# Antibody contacts with a charged face of a NIPSNAP domain protein

The site on this NIPSNAP domain-containing protein from Paenibacillus poses a problem of polar chemistry. Its helices and loops present arginine, lysine, histidine and acidic side chains, and a binder must compensate for the water it strips from them. The binder is an antibody Fv. All structures and binding outcomes here come from computation, and none has been measured.

Target: MKQMDRIIFVEYRILPEAKERYLTVIRRQLKHRPDVVLYEGTDQPNVFVEQWLGTTADDYAALKKLRREGTDGWDEVTACIAGGVDKLHIWEFQRSPIVPEE

Starting Fv: VH: QVQLVQSGAEVKKPGASVKVSCKASGYSFLNSAFHWVRQAPGQRLEWMGWITLLFSTTRYSQKFQDRVTITRDTSTTTAYMELSSLRSEDTAVYYCALEPSFDEVDEISIWGQGTMVTVSS VL: DIVMTQSPDSLAVSLGERATINCKSSQSLYDSDLGRNNLAWYQQKPGQPPNLLIYWASTRASGVPDRFSGSGSGTDFTLTISSLQAEDVAVYYCHQDNILSYTFGGGTKVEIK

The two are predicted to dock like this:
Amino acid sequence: MKQMDRIIFVEYRILPEAKERYLTVIRRQLKHRPDVVLYEGTDQPNVFVEQWLGTTADDYAALKKLRREGTDGWDEVTACIAGGVDKLHIWEFQRSPIVPEE
Amino acid sequence: QVQLVQSGAEVKKPGASVKVSCKASGYSFLNSAFHWVRQAPGQRLEWMGWITLLFSTTRYSQKFQDRVTITRDTSTTTAYMELSSLRSEDTAVYYCALEPSFDEVDEISIWGQGTMVTVSS
Amino acid sequence: DIVMTQSPDSLAVSLGERATINCKSSQSLYDSDLGRNNLAWYQQKPGQPPNLLIYWASTRASGVPDRFSGSGSGTDFTLTISSLQAEDVAVYYCHQDNILSYTFGGGTKVEIK
Repeated sequence: MKQMDRIIFVEYRILPEAKERYLTVIRRQLKHRPDVVLYEGTDQPNVFVEQWLGTTADDYAALKKLRREGTDGWDEVTACIAGGVDKLHIWEFQRSPIVPEE
Repeated sequence: QVQLVQSGAEVKKPGASVKVSCKASGYSFLNSAFHWVRQAPGQRLEWMGWITLLFSTTRYSQKFQDRVTITRDTSTTTAYMELSSLRSEDTAVYYCALEPSFDEVDEISIWGQGTMVTVSS
Repeated sequence: DIVMTQSPDSLAVSLGERATINCKSSQSLYDSDLGRNNLAWYQQKPGQPPNLLIYWASTRASGVPDRFSGSGSGTDFTLTISSLQAEDVAVYYCHQDNILSYTFGGGTKVEIK
């Protein structure tokens, strides 16, 4: 059973001309990732957020390396990002003690 | 060139377990899915499950979920399939196969050579 | 799970003639978001692993001869070999994928008449 103590938050903006390609590629890249939720900004044009759930500290280091190096097909996502890899924002968050665990 | 190389043939007695390995070479496959598919003699292909090497995410066929465990070793780019409580009807060729995340083909497209597992008394 | 039904179970065809294999799924395989059908065809020759022929119902995989074509949509799909060659003797499987399950049809054995 995965613990929900950590999440990884991945945020970027997609070039308007690359949106159709991005949606095709990101669906492929996330096909085997049922624990990832993809969000699109409601009033932030072409901003997307990936929420990676149930991750460990080792997973965060591995994901950062994978996404920034663009291996295993991830370079196709980075190519769609406005500003490229420099604007691929990846952050890990830990559950705050202020919020009771369920 | 991407290659999947599986471990060698196994002969097992009923009630034993078998663990088959599948090593990928020539690329990092952290996001691609490694599938296990078996084929008993003269029978159809049966999907058993998949794993991704990153996060060890797995899915199992409902038929096999109680007896199969799929694992991996990311440092060697290797997937493993272990089938427990073997019966004679588990005699089959066991394939590993890759569903790549690095090309436009969104299907199982690269197959290992197969591993024959024979279960006999 | 989605049930995949192939017909016929076996087919004998003279060299150079057309072979037609049908596949029916218990649910639509059409993905409206991507505009494609999640249906593939595999060829398996004796003693060999399967080999991908067709994906997305009608797109030939790299290196597959032009005599292989796929058609159909939704629940009904067809693999056609327009002019059967000796090397086409094999079992052919249709296949659907879904992250929750992957299903092969029962196979169609193609032989030279």

Numbering runs sequentially along each chain. Binder residues carry VH or VL, and unlabelled residues belong to the target. At the start, CDR-H1 grips target Asp72, CDR-H2 lies against His32 and Arg33, and acidic residues from both CDR3 loops pair with Lys31. Each variant is built on the incumbent, the best design so far, and compared with it.

## Around the target's Arg33 and Asp72 loops

VH Thr57Gln + VH Glu104Gln leaves predicted binding about the same. VH Gln57 trades a hydrogen bond to Arg33 and contact with Pro34 for contact with Asp35, while VH Gln104 gives up a salt bridge to Arg21 but removes a like charge near Glu76. These effects may cancel.

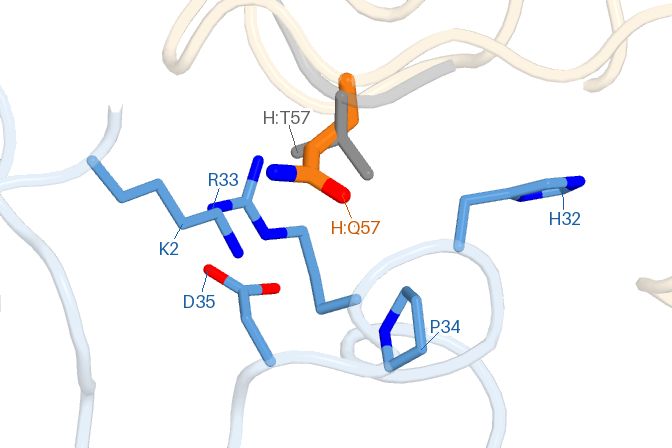
VH Thr57Gln near target Arg33, Pro34 and Asp35, with the old side chain gray, the new one orange and target residues blue. In every panel, a dashed line is a polar contact in that particular model; the description keeps to bonds found in a majority of the models.

VH Asn31Lys + VL Ile99Glu is predicted to bind far worse. VH Asn31 hydrogen-bonds to Arg33 and the Gln29 backbone and nestles against Asp72 and Trp74, while VL Ile99 touches Lys31. Neither replacement can be placed reliably, though a lysine beside Arg33 could be repelled.

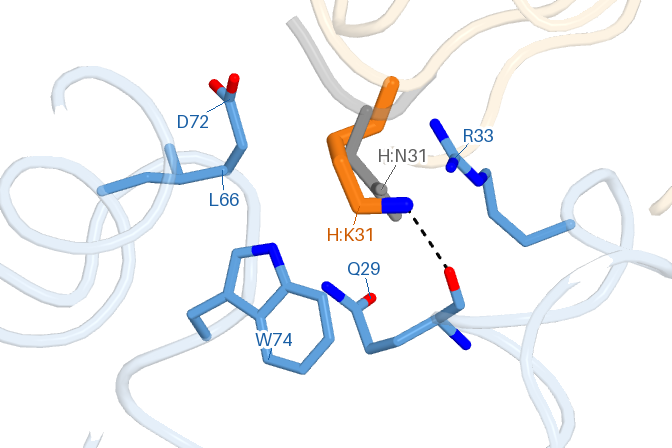
VH Asn31Lys with target Gln29, Arg33, Asp72 and Trp74.

With VH Ser101Arg + VH Glu104Tyr, the modelled interaction is essentially unchanged. The arginine loses serine's hydrogen bonds to Asp72 but stretches along Arg28, Gln29 and Lys31 and bonds to His32. The tyrosine replaces the salt bridge with hydrogen bonds to Arg21 and Glu76. Elsewhere, CDR-H1 loses its bonds to Arg33, so the added contacts come with losses.

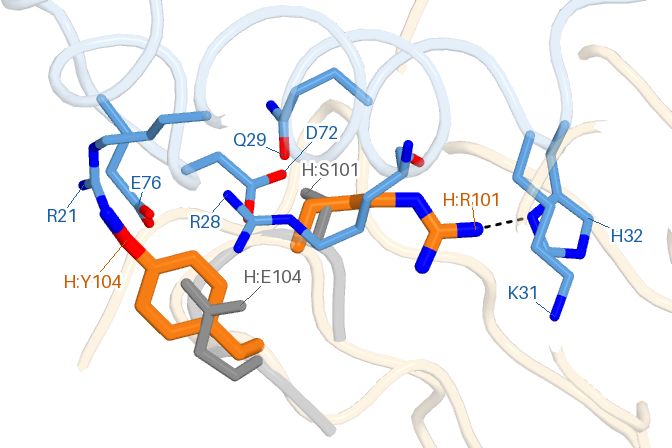
VH Ser101Arg + VH Glu104Tyr with target Arg21, Arg28, His32, Asp72 and Glu76.

VH Ser101Asn is predicted to destabilize the complex. Its position is too uncertain to show whether serine's bonds to Arg28 and Asp72 survive. Since arginine fits in the previous variant, size alone is an unlikely cause.

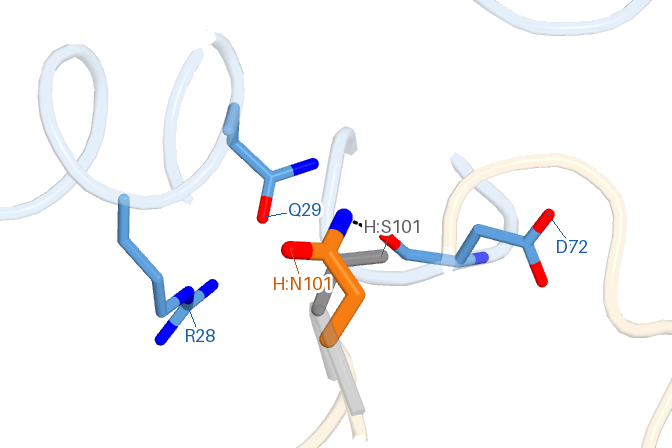
VH Ser101Asn with target Arg28, Gln29 and Asp72.

The modelled interaction gets much weaker with VH Asn31Arg + VL Asp97Asn, and no dependable arrangement emerges. The pair puts another cation near Arg33 and neutralizes a salt-bridge partner of Lys31. Either change could contribute.

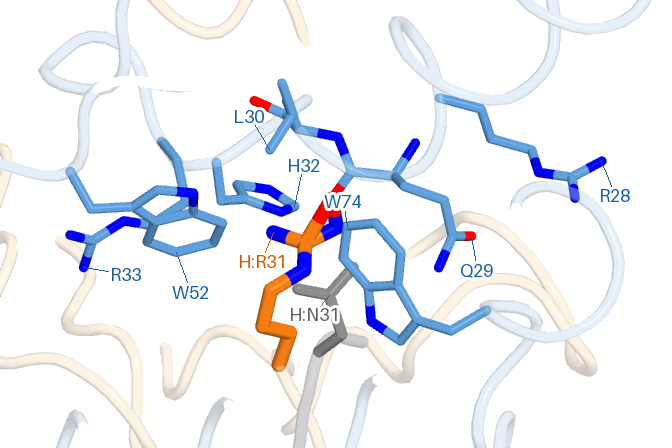
VH Asn31Arg with target Gln29, His32, Arg33 and Trp74.

VH Asn31Tyr + VH Phe55Val is predicted to bind worse. The tyrosine rests on Leu66 and Asp72 but loses the Gln29 bond and Trp74 contact. The smaller valine keeps Trp52 and Asp59 but no longer reaches Thr55. All the replacements of VH Asn31 accompany weaker predictions, suggesting that its compact amide matters, although none is tested alone.

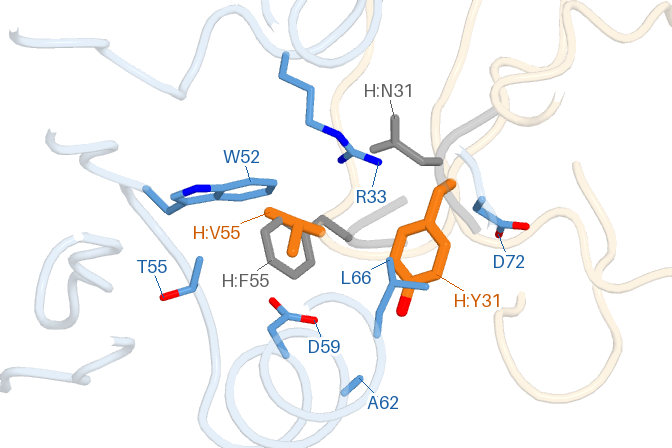
VH Asn31Tyr + VH Phe55Val with target Arg33, Trp52, Asp59, Leu66 and Asp72.

## CDR-H1 and the other loops

VH Tyr27Leu + VL Asp97Phe makes little difference to predicted binding. VH Tyr27 only grazes Thr71 and Asp72, and leucine makes no lasting contact. The phenylalanine forfeits the Lys31 salt bridge, perhaps tolerably because VH Glu99 and VH Asp106 still pair with that lysine. This points further toward VH Asn31Arg as the liability in the earlier pair.

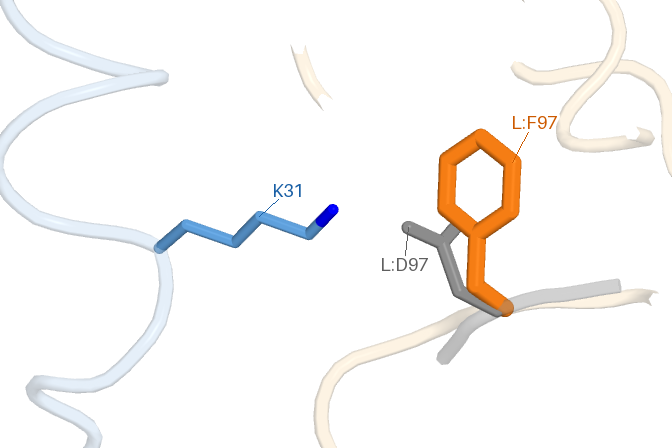
VL Asp97Phe beside target Lys31.

VH Phe29Val + VH Phe102Tyr is predicted to bind far better and becomes the incumbent. The direct contacts do not explain this: VH position 29 still skims Asp72, and the ring at VH 102 still lies against it. Elsewhere, VH Leu54 shifts from Arg33 to Ala62, VH Phe55 meets Arg33, VH Asp106 meets Arg28, and VH Leu30 loses its backbone bond to Arg33. The loops may be seated better, but neither mutation can be credited separately.

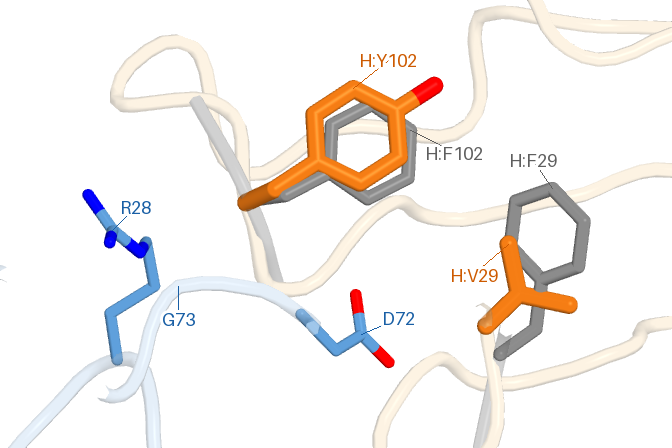
VH Phe29Val + VH Phe102Tyr with target Arg28, Asp72 and Gly73.

VH Ser32His + VL Leu34Gln is predicted to destabilize the complex severely. The histidine loses serine's side-chain and backbone hydrogen bonds to Asp72, while the glutamine keeps leucine's contact with Arg27. VH Ser28 picks up a bond to Asp72, but VH Thr52 slips off His32. The bulky histidine is the likelier cause, though it is not isolated.

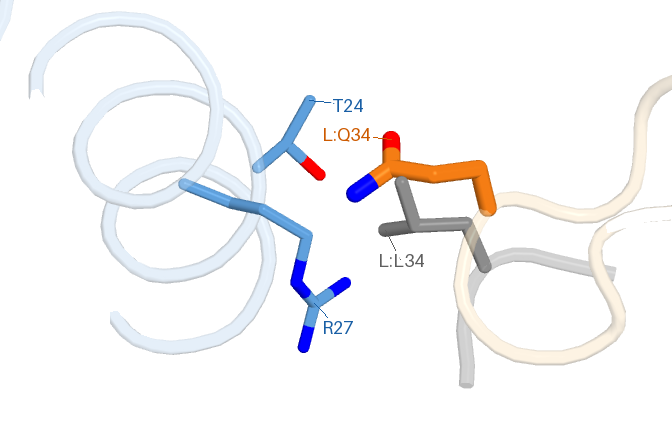
VL Leu34Gln with target Thr24 and Arg27.

## CDR-H2

For VH Phe55His, predicted binding holds roughly steady. Histidine stays against Trp52 and adds hydrogen bonds to Asp35, Asp59 and the Leu53 backbone, but Leu63 contact goes, as does the packing of VH Thr52 on His32. The new bonds may only offset these losses.

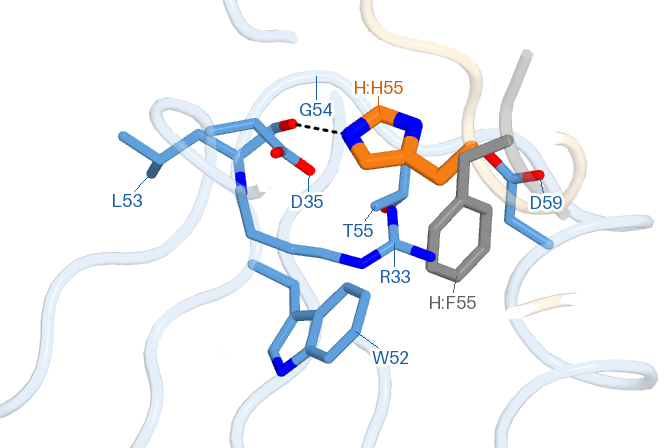
VH Phe55His with target Asp35, Trp52, Leu53 and Asp59.

VH Thr52Ser makes the modelled interaction far weaker. Serine keeps the hydrogen bond to Arg33 but, lacking threonine's methyl group, no longer presses against His32. Contacts with Pro34 and Arg28 also disappear elsewhere.

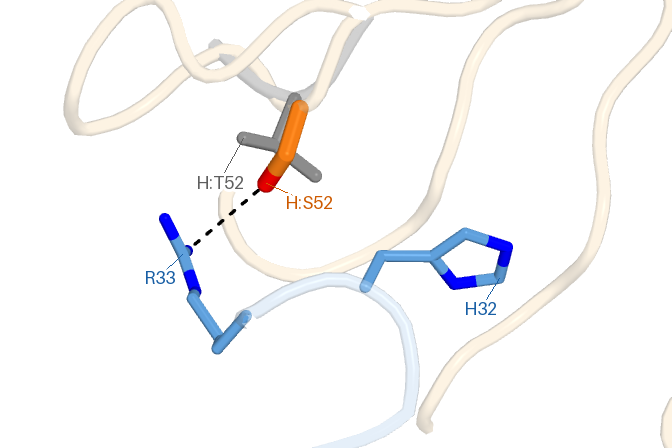
VH Thr52Ser with target His32 and Arg33.

VH Thr52Val is predicted to stabilize the complex and is carried forward. Valine makes the opposite trade, keeping the His32 contact and surrendering the bond to Arg33. VH Asn31 also releases Arg33, which now bonds to VH Thr57. Together, serine and valine suggest that branched, nonpolar bulk against the imidazole matters more here than a hydroxyl.

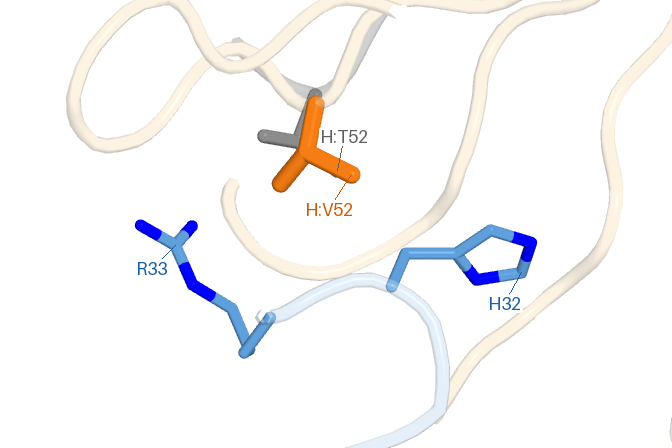
VH Thr52Val with target His32 and Arg33.

VH Thr57Ala is predicted to bind worse. Alanine loses the Arg33 hydrogen bond and only brushes His32, although VH Asn31 regains Arg33. Glutamine may have been tolerated earlier because it reached Asp35 and VH Thr52 still offered Arg33 a hydroxyl.

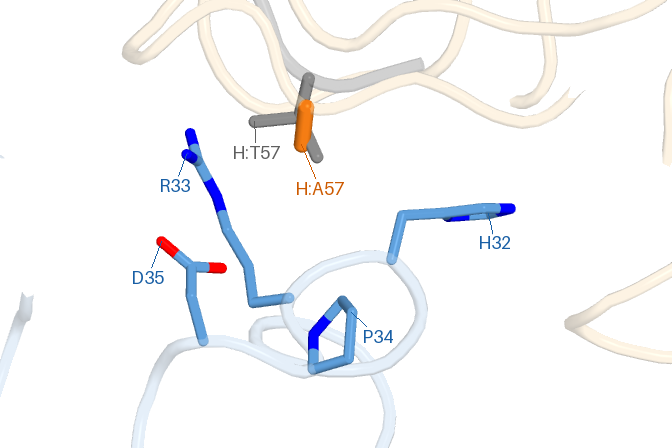
VH Thr57Ala with target His32, Arg33 and Pro34.

## CDR-L3 and CDR-H3

VL Leu100Tyr has no appreciable effect on predicted binding. Neither side chain makes sustained contact with the target.

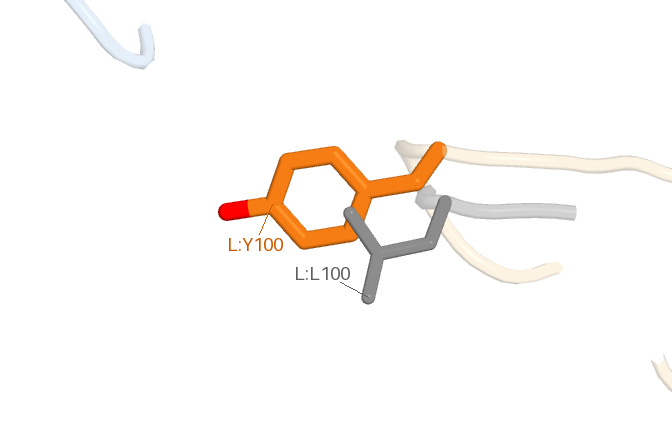
VL Leu100Tyr, with no target residue close enough to draw.

VL Ile99Gly also leaves the modelled interaction about level. Glycine loses the contact with Lys31, which therefore seems to contribute little.

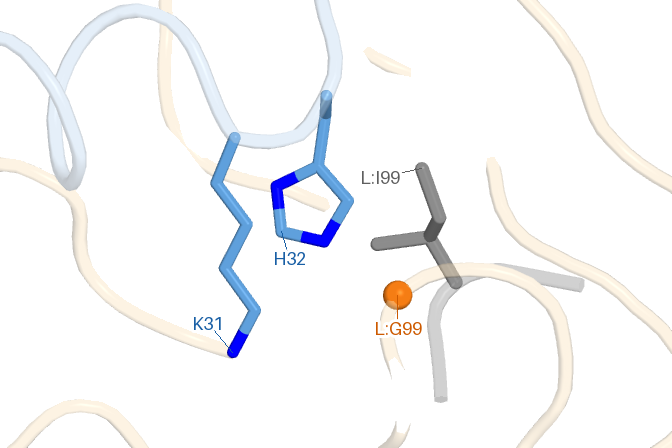
VL Ile99Gly with target Lys31 and His32.

With VH Glu104Pro, predicted binding scarcely moves. The Arg21 salt bridge disappears and proline only grazes Arg28. As with glutamine and tyrosine here, the charge looks dispensable, perhaps because water competes for it.

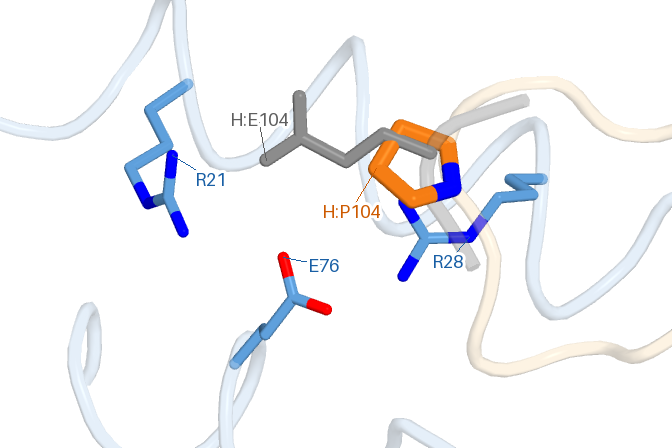
VH Glu104Pro with target Arg21, Arg28 and Glu76.

## The final interface

The best design carries VH Phe29Val + VH Thr52Val + VH Phe102Tyr. It is predicted to bind far better than the start, and its interface is modelled with confidence.

Final Fv: VH: QVQLVQSGAEVKKPGASVKVSCKASGYSVLNSAFHWVRQAPGQRLEWMGWIVLLFSTTRYSQKFQDRVTITRDTSTTTAYMELSSLRSEDTAVYYCALEPSYDEVDEISIWGQGTMVTVSS VL: DIVMTQSPDSLAVSLGERATINCKSSQSLYDSDLGRNNLAWYQQKPGQPPNLLIYWASTRASGVPDRFSGSGSGTDFTLTISSLQAEDVAVYYCHQDNILSYTFGGGTKVEIK

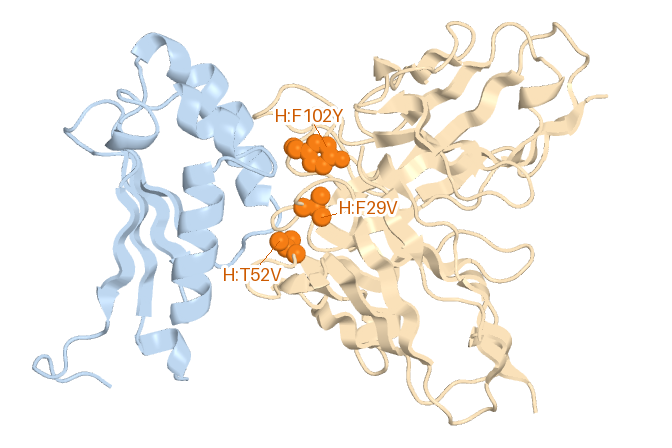
The final complex, with the target pale blue, the binder pale orange and the side chains that differ from the start as orange spheres.

At target His32 and Arg33, the predictions favor a division of labor: branched, nonpolar valine at VH 52 covers the histidine, and a hydroxyl at VH 57 bonds to the arginine. VH Trp50, VH Glu99 and VL Tyr102 also engage His32 but are untested. Around Asp72, the predictions favor small hydrogen-bonding residues at VH 31 and 32, along with the combination of VH Val29 and VH Tyr102. An aromatic ring at VH 55 suits Trp52, and Lys31 keeps acidic partners at VH 99 and 106.

The models argue against shrinking VH 52 or 57, against asparagine at VH 101 and, on paired evidence only, against large or cationic residues at VH 31 and histidine at VH 32. VH 104 and VL 97, 99 and 100 appear more permissive, and extra polar contacts do not by themselves improve predicted binding.